The target was a BlaI/MecI/CopY family transcriptional regulator from Acidobacteriota.

Target sequence: MTKLELELMQIIWRIGAGTVSAVQAELGRPLAYTTVQTMLNILERKGKLRRELEGRAYVYSARVTEAKALGQGVRDLIDRMFGGSSEELVMSLLKNGDIDAARLAELTRRFDEEAKKS

Starting antibody Fv, with each chain numbered sequentially: VH: EVQLQESGPGLVKPSETLSLTCTVSGFSFSLVVISWVRQPPGKGLEWLGVMYVGSYTNYNSVFKSRLTISKDNSKNQVSLKLSSVTAADTAVYYCARHSPGRMLPEYWGQGTLVTVSS VL: DIVLTQSPDSLAVSLGERATINCRASESLLYYDENELHWFQQKPGQPPKLLIYRASNRQSGIPDRFSGSGSRTDFTLTISSLQAEDVAVYYCHQSLNGQRTFGGGTKVEIK

Predicted structure:
Amino acid sequence: MTKLELELMQIIWRIGAGTVSAVQAELGRPLAYTTVQTMLNILERKGKLRRELEGRAYVYSARVTEAKALGQGVRDLIDRMFGGSSEELVMSLLKNGDIDAARLAELTRRFDEEAKKS
Amino acid sequence: EVQLQESGPGLVKPSETLSLTCTVSGFSFSLVVISWVRQPPGKGLEWLGVMYVGSYTNYNSVFKSRLTISKDNSKNQVSLKLSSVTAADTAVYYCARHSPGRMLPEYWGQGTLVTVSS
Amino acid sequence: DIVLTQSPDSLAVSLGERATINCRASESLLYYDENELHWFQQKPGQPPKLLIYRASNRQSGIPDRFSGSGSRTDFTLTISSLQAEDVAVYYCHQSLNGQRTFGGGTKVEIK
Repeated sequence: MTKLELELMQIIWRIGAGTVSAVQAELGRPLAYTTVQTMLNILERKGKLRRELEGRAYVYSARVTEAKALGQGVRDLIDRMFGGSSEELVMSLLKNGDIDAARLAELTRRFDEEAKKS
Repeated sequence: EVQLQESGPGLVKPSETLSLTCTVSGFSFSLVVISWVRQPPGKGLEWLGVMYVGSYTNYNSVFKSRLTISKDNSKNQVSLKLSSVTAADTAVYYCARHSPGRMLPEYWGQGTLVTVSS
Repeated sequence: DIVLTQSPDSLAVSLGERATINCRASESLLYYDENELHWFQQKPGQPPKLLIYRASNRQSGIPDRFSGSGSRTDFTLTISSLQAEDVAVYYCHQSLNGQRTFGGGTKVEIK
């Protein structure tokens, strides 16, 4: 999923569903209507959106949840750039200083606490 | 958690306009996709219409000539107006908020009975 | 408009027995590889509650005695072992096109 595709999906997840005009209005930057329409139709063909004719306009809605799309995106990154090793992704984050060991330990603790609430 | 509450007069005279308000509350985008469904006493569910972000609406074609759905984002309210009512419009009226990933009425109000009687 | 025809209109089932409810659509509800057919439960005095979405997916919090099956035009809701709290009217619902419709409902009672 490209950066623009994800931006459009994030808009749809936030607004629930919308016409091309509604999505265009939510972008916060100028993109042509036809560009937005084309990208929404690409996402529909990829199975990320559905569309239906509602009166005189198509309305687009999500076929995937944000959580599912995030999980797929992370898995794809791991497979394509880290040889399928989640451990190598984590090591890369640590080596680059994107997260330190103390922060990682804190996140593990928070995850364990959230799991107990479920 | 999303909560919905319908409100309006319980009694409407024939030929007048039925007017209802749905107030939506919760942590997220409260008025993103709101639909209205009614149920005549002892009968099944009838979909009336849906409103999206940007105020695009789609109505059940049977009611389209008499039906208006509108919103006030500042009050988190969606309104339903049905003109020229008859006894056949006596029903419990529900508003519902859709879930983005499935475009389905997932969060329902308790409903409000409207009786059309002289 | 897509007409959804439910059968039977009502049924009585002994506790612990299987209840089967059918829904037939006047046209295919398939959108790519998913059917836009859903099941709602409505207990007396309550709003409808989503049970099954896209023919066979159980909503979070719904007991696994509820299952959905079928494709295109013919769909079934099954309650594998009826419980007292399952007394309700069940509606199928389609969201394939902009003119959403419900089936006429099936009332389920204890025999």

All structures and outcomes described here were computed, and none was measured experimentally.

Step 1 evaluated heavy L31I with heavy R102L, and the resulting Fv was predicted to bind more tightly than its parent, the starting design. In CDR-H1, L31 had made no persistent contact, whereas the β-branched isoleucine grazed the helical target residues R14 and I15. Heavy position 102 in CDR-H3 had no stable contact before or after. The added nonpolar contact may have helped, although the two effects were not separated. Both substitutions were carried forward.

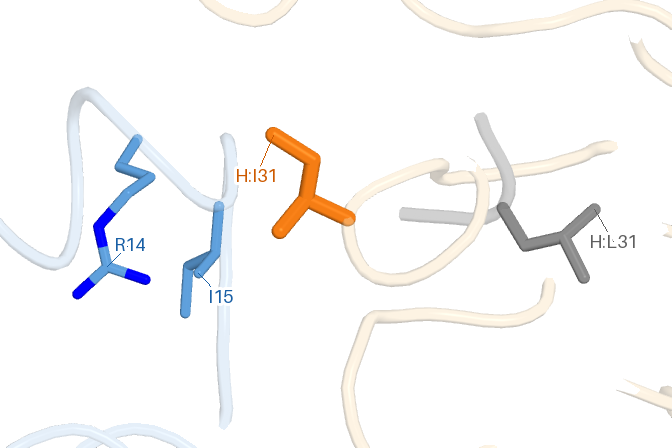
Heavy L31I beside target R14 and I15, with the old side chain in gray, the new one in orange and target residues in blue. Each close-up shows one of several predicted models, with close polar atoms joined by dashes; the text counts only contacts that most of the models share.

In step 2, the variant with heavy N58Y and light R100Y was predicted to perform far worse than the parent. It could not be placed reliably on the target. Heavy N58 in CDR-H2 had hydrogen-bonded to target E54 and the G55 backbone, while light R100 in CDR-L3 had formed a salt bridge with E54. Two bulky, neutral rings probably served this acidic site poorly. The parent was retained.

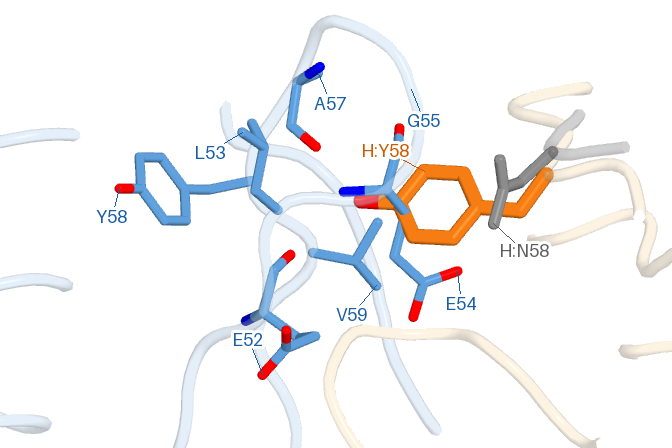
Heavy N58Y superposed on the parent's pose, near target E52, L53, E54 and G55.

In step 3, heavy Y52G with light Y32E appeared to hurt predicted binding severely, and the pair was dropped. No dependable pose emerged. Glycine removed a CDR-H2 side chain that had lain against target A17, E54 and V59 and hydrogen-bonded to E54. In CDR-L1, glutamate replaced a hydrogen-bond partner of target E44 with a charge likely to repel it.

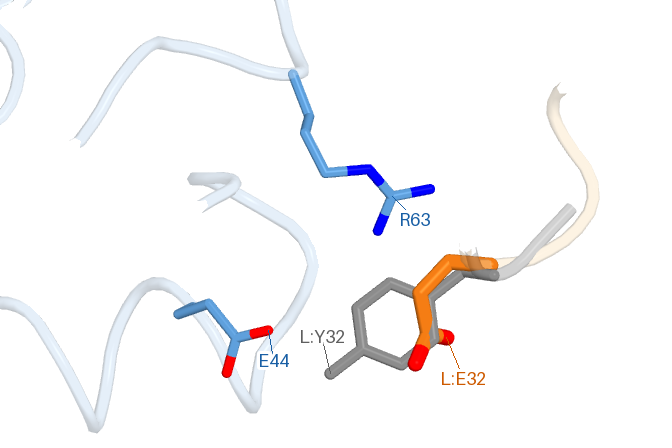
Light Y32E superposed on the parent's pose, with target E44 and R63.

Step 4 combined heavy Y56V with light S95D, giving a much weaker predicted binder than the parent, which was kept. The binding mode became uncertain. Heavy Y56 in CDR-H2 had contacted target T19, E54, A57 and V59 and hydrogen-bonded to the backbone of E54, R56 and A57, a role for which valine lacks both reach and a polar group. Light S95 had only brushed target R50.

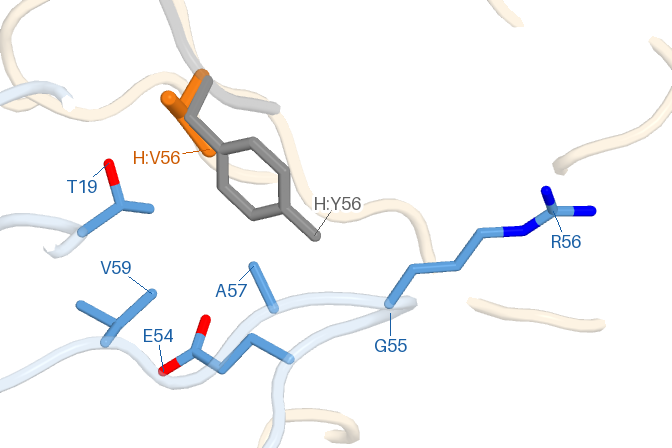
Heavy Y56V superposed on the parent's pose, near target T19, E54, A57 and V59.

The step 5 variant, heavy Y52T with light Y31R, fared far worse than the parent in the prediction and was discarded. Its pose was unresolved. Threonine retained a hydroxyl but was probably too short to replace the tyrosine at target E54 and V59. Light Y31 in CDR-L1 had hydrogen-bonded to target E44 and the R51 backbone and rested against R50 and R63; the effect of arginine there could not be judged separately.

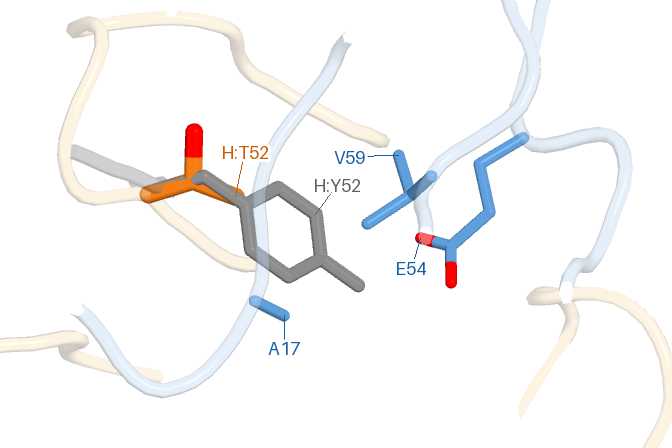
Heavy Y52T superposed on the parent's pose, with target A17, E54 and V59.

At step 6, heavy Y56L with light R100I seemed highly detrimental to modelled binding, and the parent stood. No reliable complex was obtained. Leucine offered more bulk than valine had, but still could not hydrogen-bond to the target backbone, and isoleucine could not form a salt bridge with target E54.

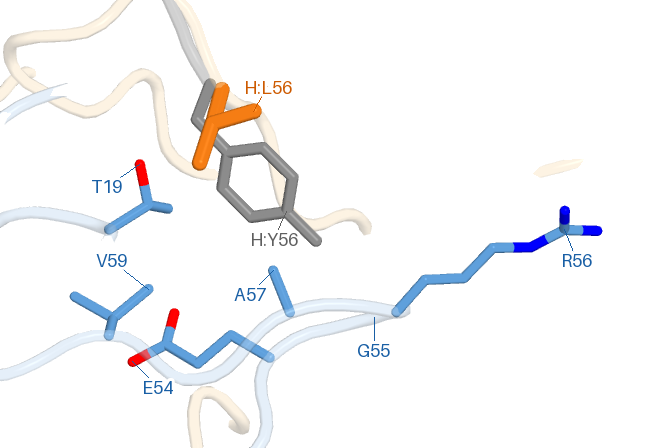
Heavy Y56L superposed on the parent's pose, near target T19, E54, R56, A57 and V59.

Step 7 examined light Y31F with light D33S, and the product was predicted to bind far more loosely than the parent. Its position on the target was undetermined. Phenylalanine lacked the hydroxyl available to target E44 and the R51 backbone, and serine removed the charge paired with target R63. Losing both from CDR-L1 with nothing in exchange may explain the result. Neither substitution was kept.

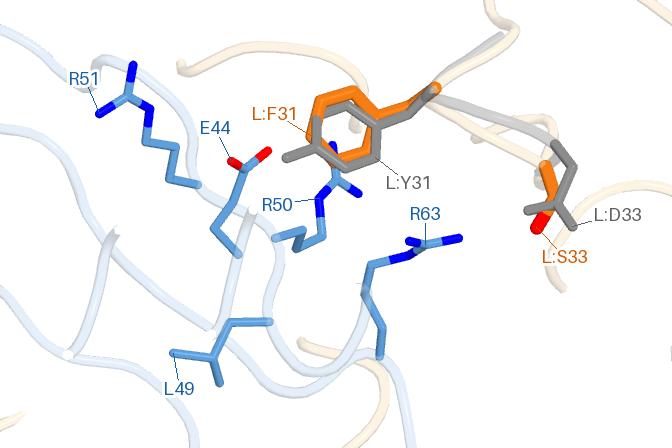
Light Y31F and D33S superposed on the parent's pose, near target E44, R50, R51 and R63.

In step 8, the variant carrying heavy E106D and light Y31K was predicted to outperform the parent. The lysine gave up the tyrosine's contacts and formed a salt bridge with target E52 on a strand, while heavy position 106 remained without stable contacts. Light Y32 gained packing against target R50, as did heavy I31 against R14. However, light D33 and E34 lost their salt bridges to target R63, light E36 lost packing against R50, and heavy framework K64 approached the like-charged target R56. The new charge pair plausibly helped offset these costs, although it was not isolated. This variant became the parent.

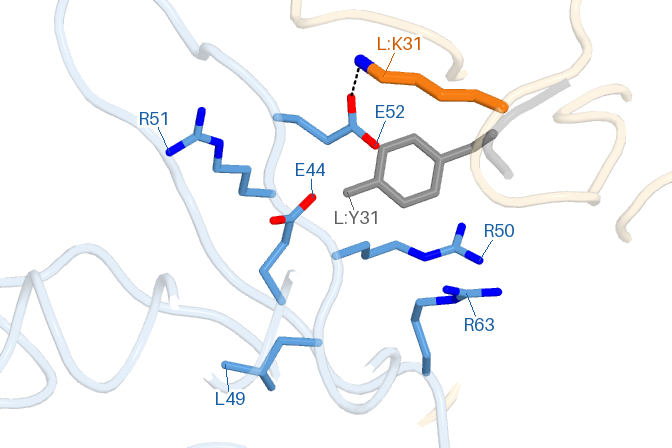
Light Y31K with target E44, R50, R51, E52 and R63.

In step 9, heavy M103Q with light Q59L appeared to weaken predicted binding greatly and was not adopted. The variant lacked a trustworthy pose. Heavy M103 in CDR-H3 had lain against target loop residues G16 and A17, a small nonpolar surface that probably suited methionine better than an amide. Light Q59 had made no lasting contact.

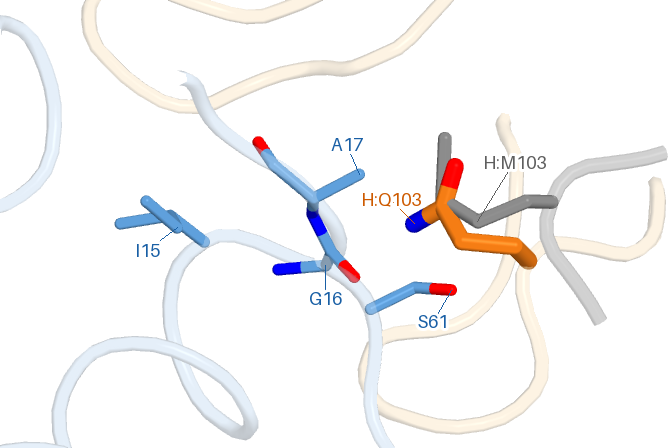
Heavy M103Q with target I15, G16, A17 and S61.

Step 10 assessed light N97A with light G98N, which yielded a far looser predicted binder and left the parent in place. No convincing pose was found. These CDR-L3 residues had only skimmed the target, N97 at E52 and G98 at L53 and E54, so the contacts did not explain the size of the loss. The loop may have needed glycine's conformational freedom.

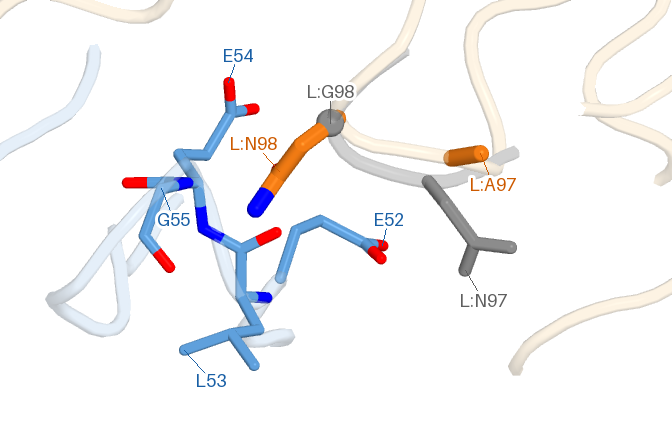
Light N97A and G98N superposed on the parent's pose, near target E52, L53, E54 and G55.

The step 11 variant, heavy I31L with heavy N58M, was computed to perform far below the parent and was set aside. The restored leucine contacted target R14 but not I15. Methionine lay against target E54 and G55 without the asparagine's hydrogen bonds, and the salt bridge from light R100 to E54 also disappeared. Relief of the like-charge approach between heavy K64 and target R56 apparently did not compensate.

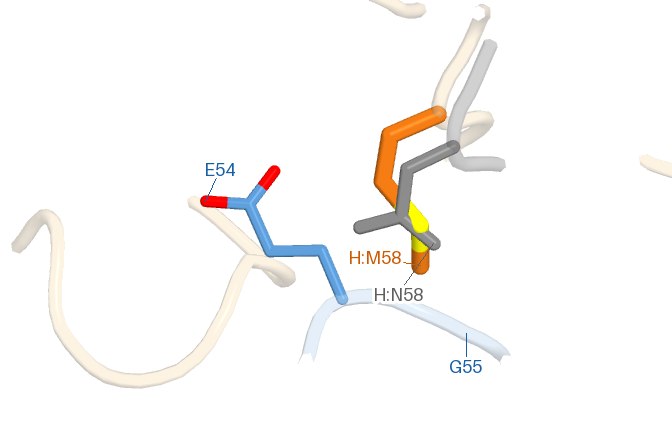
Heavy N58M with target E54 and G55.

At step 12, heavy Y52F with heavy N58D seemed to damage modelled binding heavily, so the parent was retained. Phenylalanine preserved the packing against target A17, E54 and V59 but lost the hydrogen bond to E54. Aspartate lost the bonds to E54 and the G55 backbone and placed a negative charge beside E54. Heavy K64 again left target R56, but exchanging hydrogen bonds for repulsion at E54 probably mattered more.

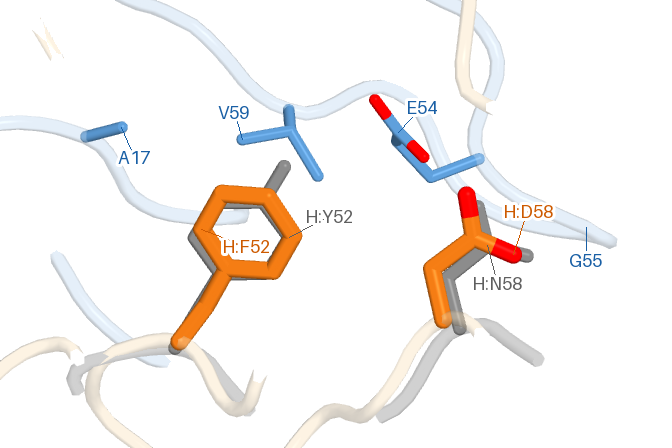
Heavy Y52F and N58D with target A17, E54, G55 and V59.

Step 13 paired heavy Y52I with light K31Q, and the resulting Fv was a weaker predicted binder than the parent. Isoleucine kept only the contact with target V59, and glutamine traded the salt bridge to E52 for glancing contacts with target R50, R51 and E52. Packing was also lost between heavy I31 and target R14, heavy Y56 and target V59, and heavy M103 and target G16. The decline was smaller than in step 12, suggesting that heavy D58 had contributed to that loss. Both substitutions were dropped.

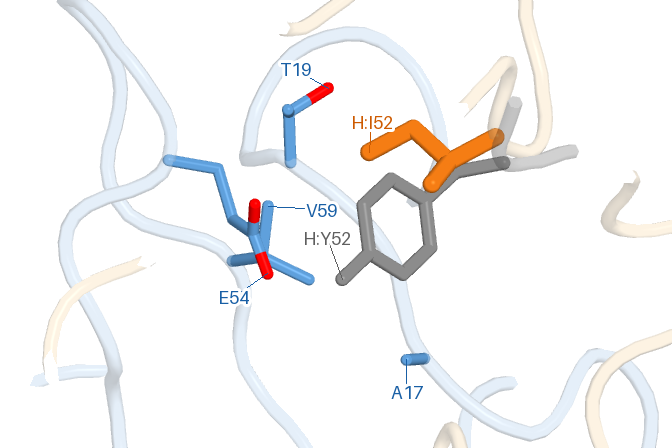
Heavy Y52I with target A17, T19, E54 and V59.

In step 14, the variant with light E34D and light R54D did far worse than the parent in the prediction and was discarded. It could not be positioned with confidence. Light E34 had just reached target R50, and light R54 in CDR-L2 had sat near the same arginine. An aspartate at light 54 might have relieved that repulsion, so these contacts did not account for the outcome.

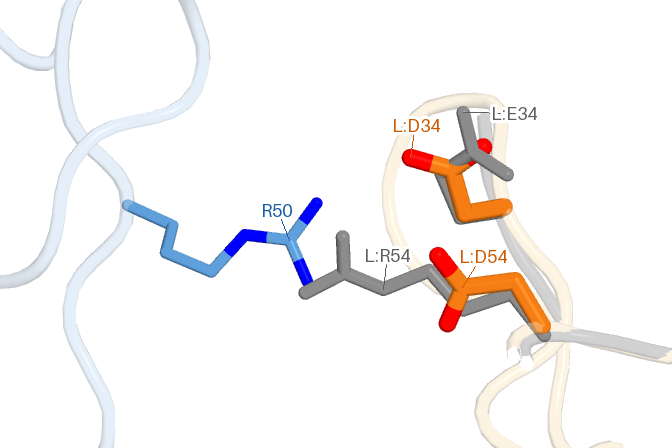
Light E34D and R54D superposed on the parent's pose, with target R50.

In step 15, heavy N58K with light R100K appeared to impair predicted binding sharply, and the parent was kept. No well-defined pose remained. Both lysines complemented target E54 in charge, which suggested that charge alone was insufficient and that the hydrogen-bonding geometry of the amide, the guanidinium group or both mattered.

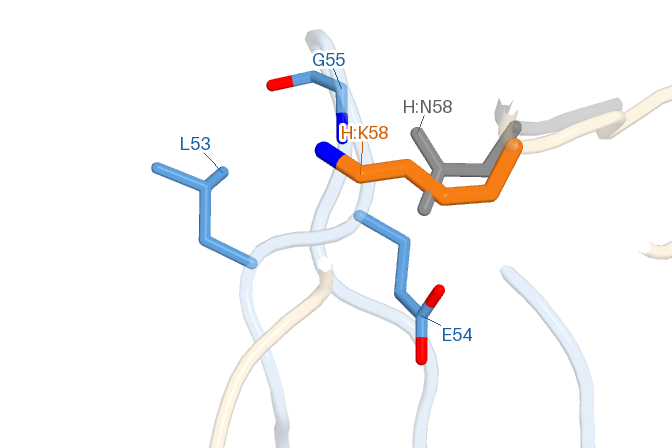
Heavy N58K superposed on the parent's pose, near target L53, E54 and G55.

Step 16 evaluated heavy I31L with heavy M103Q, producing a much looser predicted binder that did not replace the parent. Its placement was unreliable. The substitutions altered neighboring contacts with target R14 and I15 and with G16 and A17. The recurrence of a large loss with glutamine supported a nonpolar preference at heavy 103, although M103Q was never examined alone.

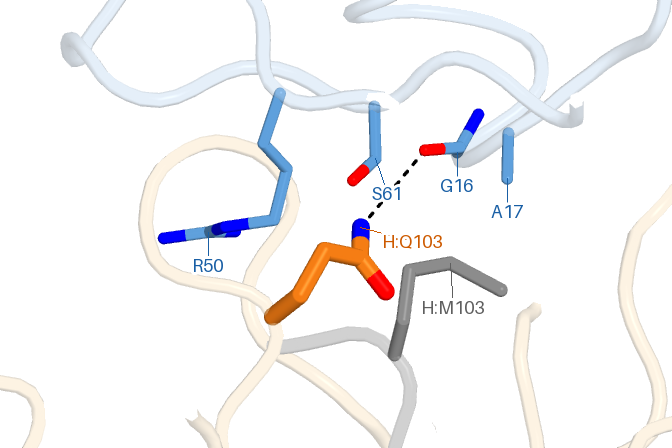
Heavy M103Q with target G16, A17, R50 and S61.

The step 17 variant, heavy Y52N with light R100N, was predicted to perform far worse than the parent and was not kept. The model gave no credible complex. The short, neutral asparagines probably could replace neither the ring's packing against target A17 and V59 nor the arginine's salt bridge to E54.

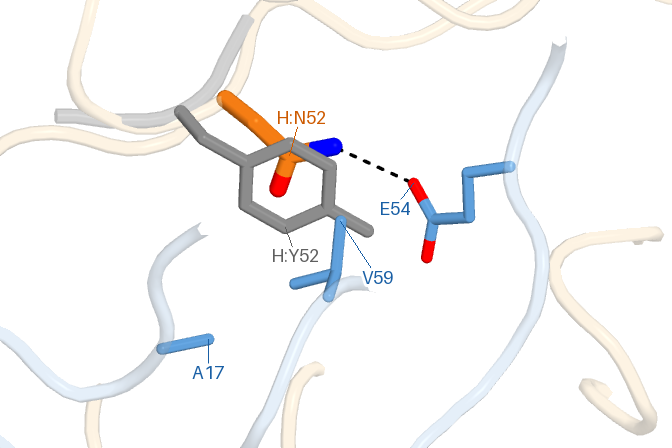
Heavy Y52N with target A17, E54 and V59.

The best design overall was that of step 8, carrying heavy L31I, R102L and E106D and light Y31K. It was predicted to bind far better than the starting Fv, with moderate confidence in its interface.

Final sequence: VH: EVQLQESGPGLVKPSETLSLTCTVSGFSFSIVVISWVRQPPGKGLEWLGVMYVGSYTNYNSVFKSRLTISKDNSKNQVSLKLSSVTAADTAVYYCARHSPGLMLPDYWGQGTLVTVSS VL: DIVLTQSPDSLAVSLGERATINCRASESLLKYDENELHWFQQKPGQPPKLLIYRASNRQSGIPDRFSGSGSRTDFTLTISSLQAEDVAVYYCHQSLNGQRTFGGGTKVEIK

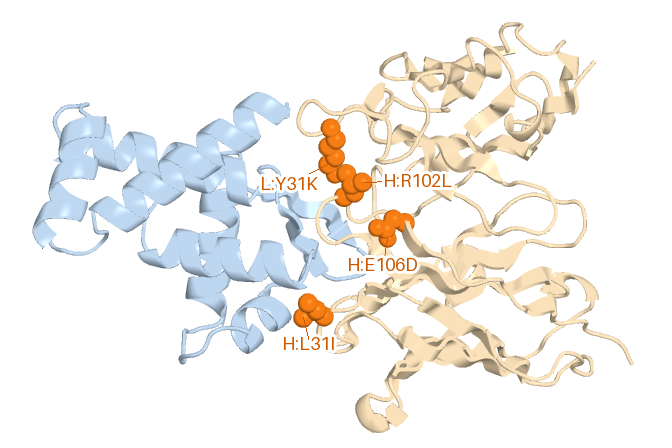
The final complex, with the target in pale blue, the binder in pale orange and side chains differing from the start as orange spheres.

Because substitutions were always made in pairs, preferences at individual positions remained inferences. The predictions favored surrounding target E54 with tyrosines at heavy 52 and 56, asparagine at heavy 58 and arginine at light 100. Together these supplied aromatic packing against target A17, T19 and V59, hydrogen bonds to E54 and the adjacent backbone, and a salt bridge. Along target R14 to A17, the favored side chains were nonpolar: heavy I31, V53 and M103. On the light chain, the best model paired K31 with target E52, Y32 with target E44 and E36 with target R50, while salt bridges to target R63 appeared dispensable. The predictions argued against shrinking the heavy-chain tyrosines, removing hydrogen-bond donors around target E54, placing acidic residues beside target E54 or E44, making heavy 103 polar, and altering light N97 and G98 together.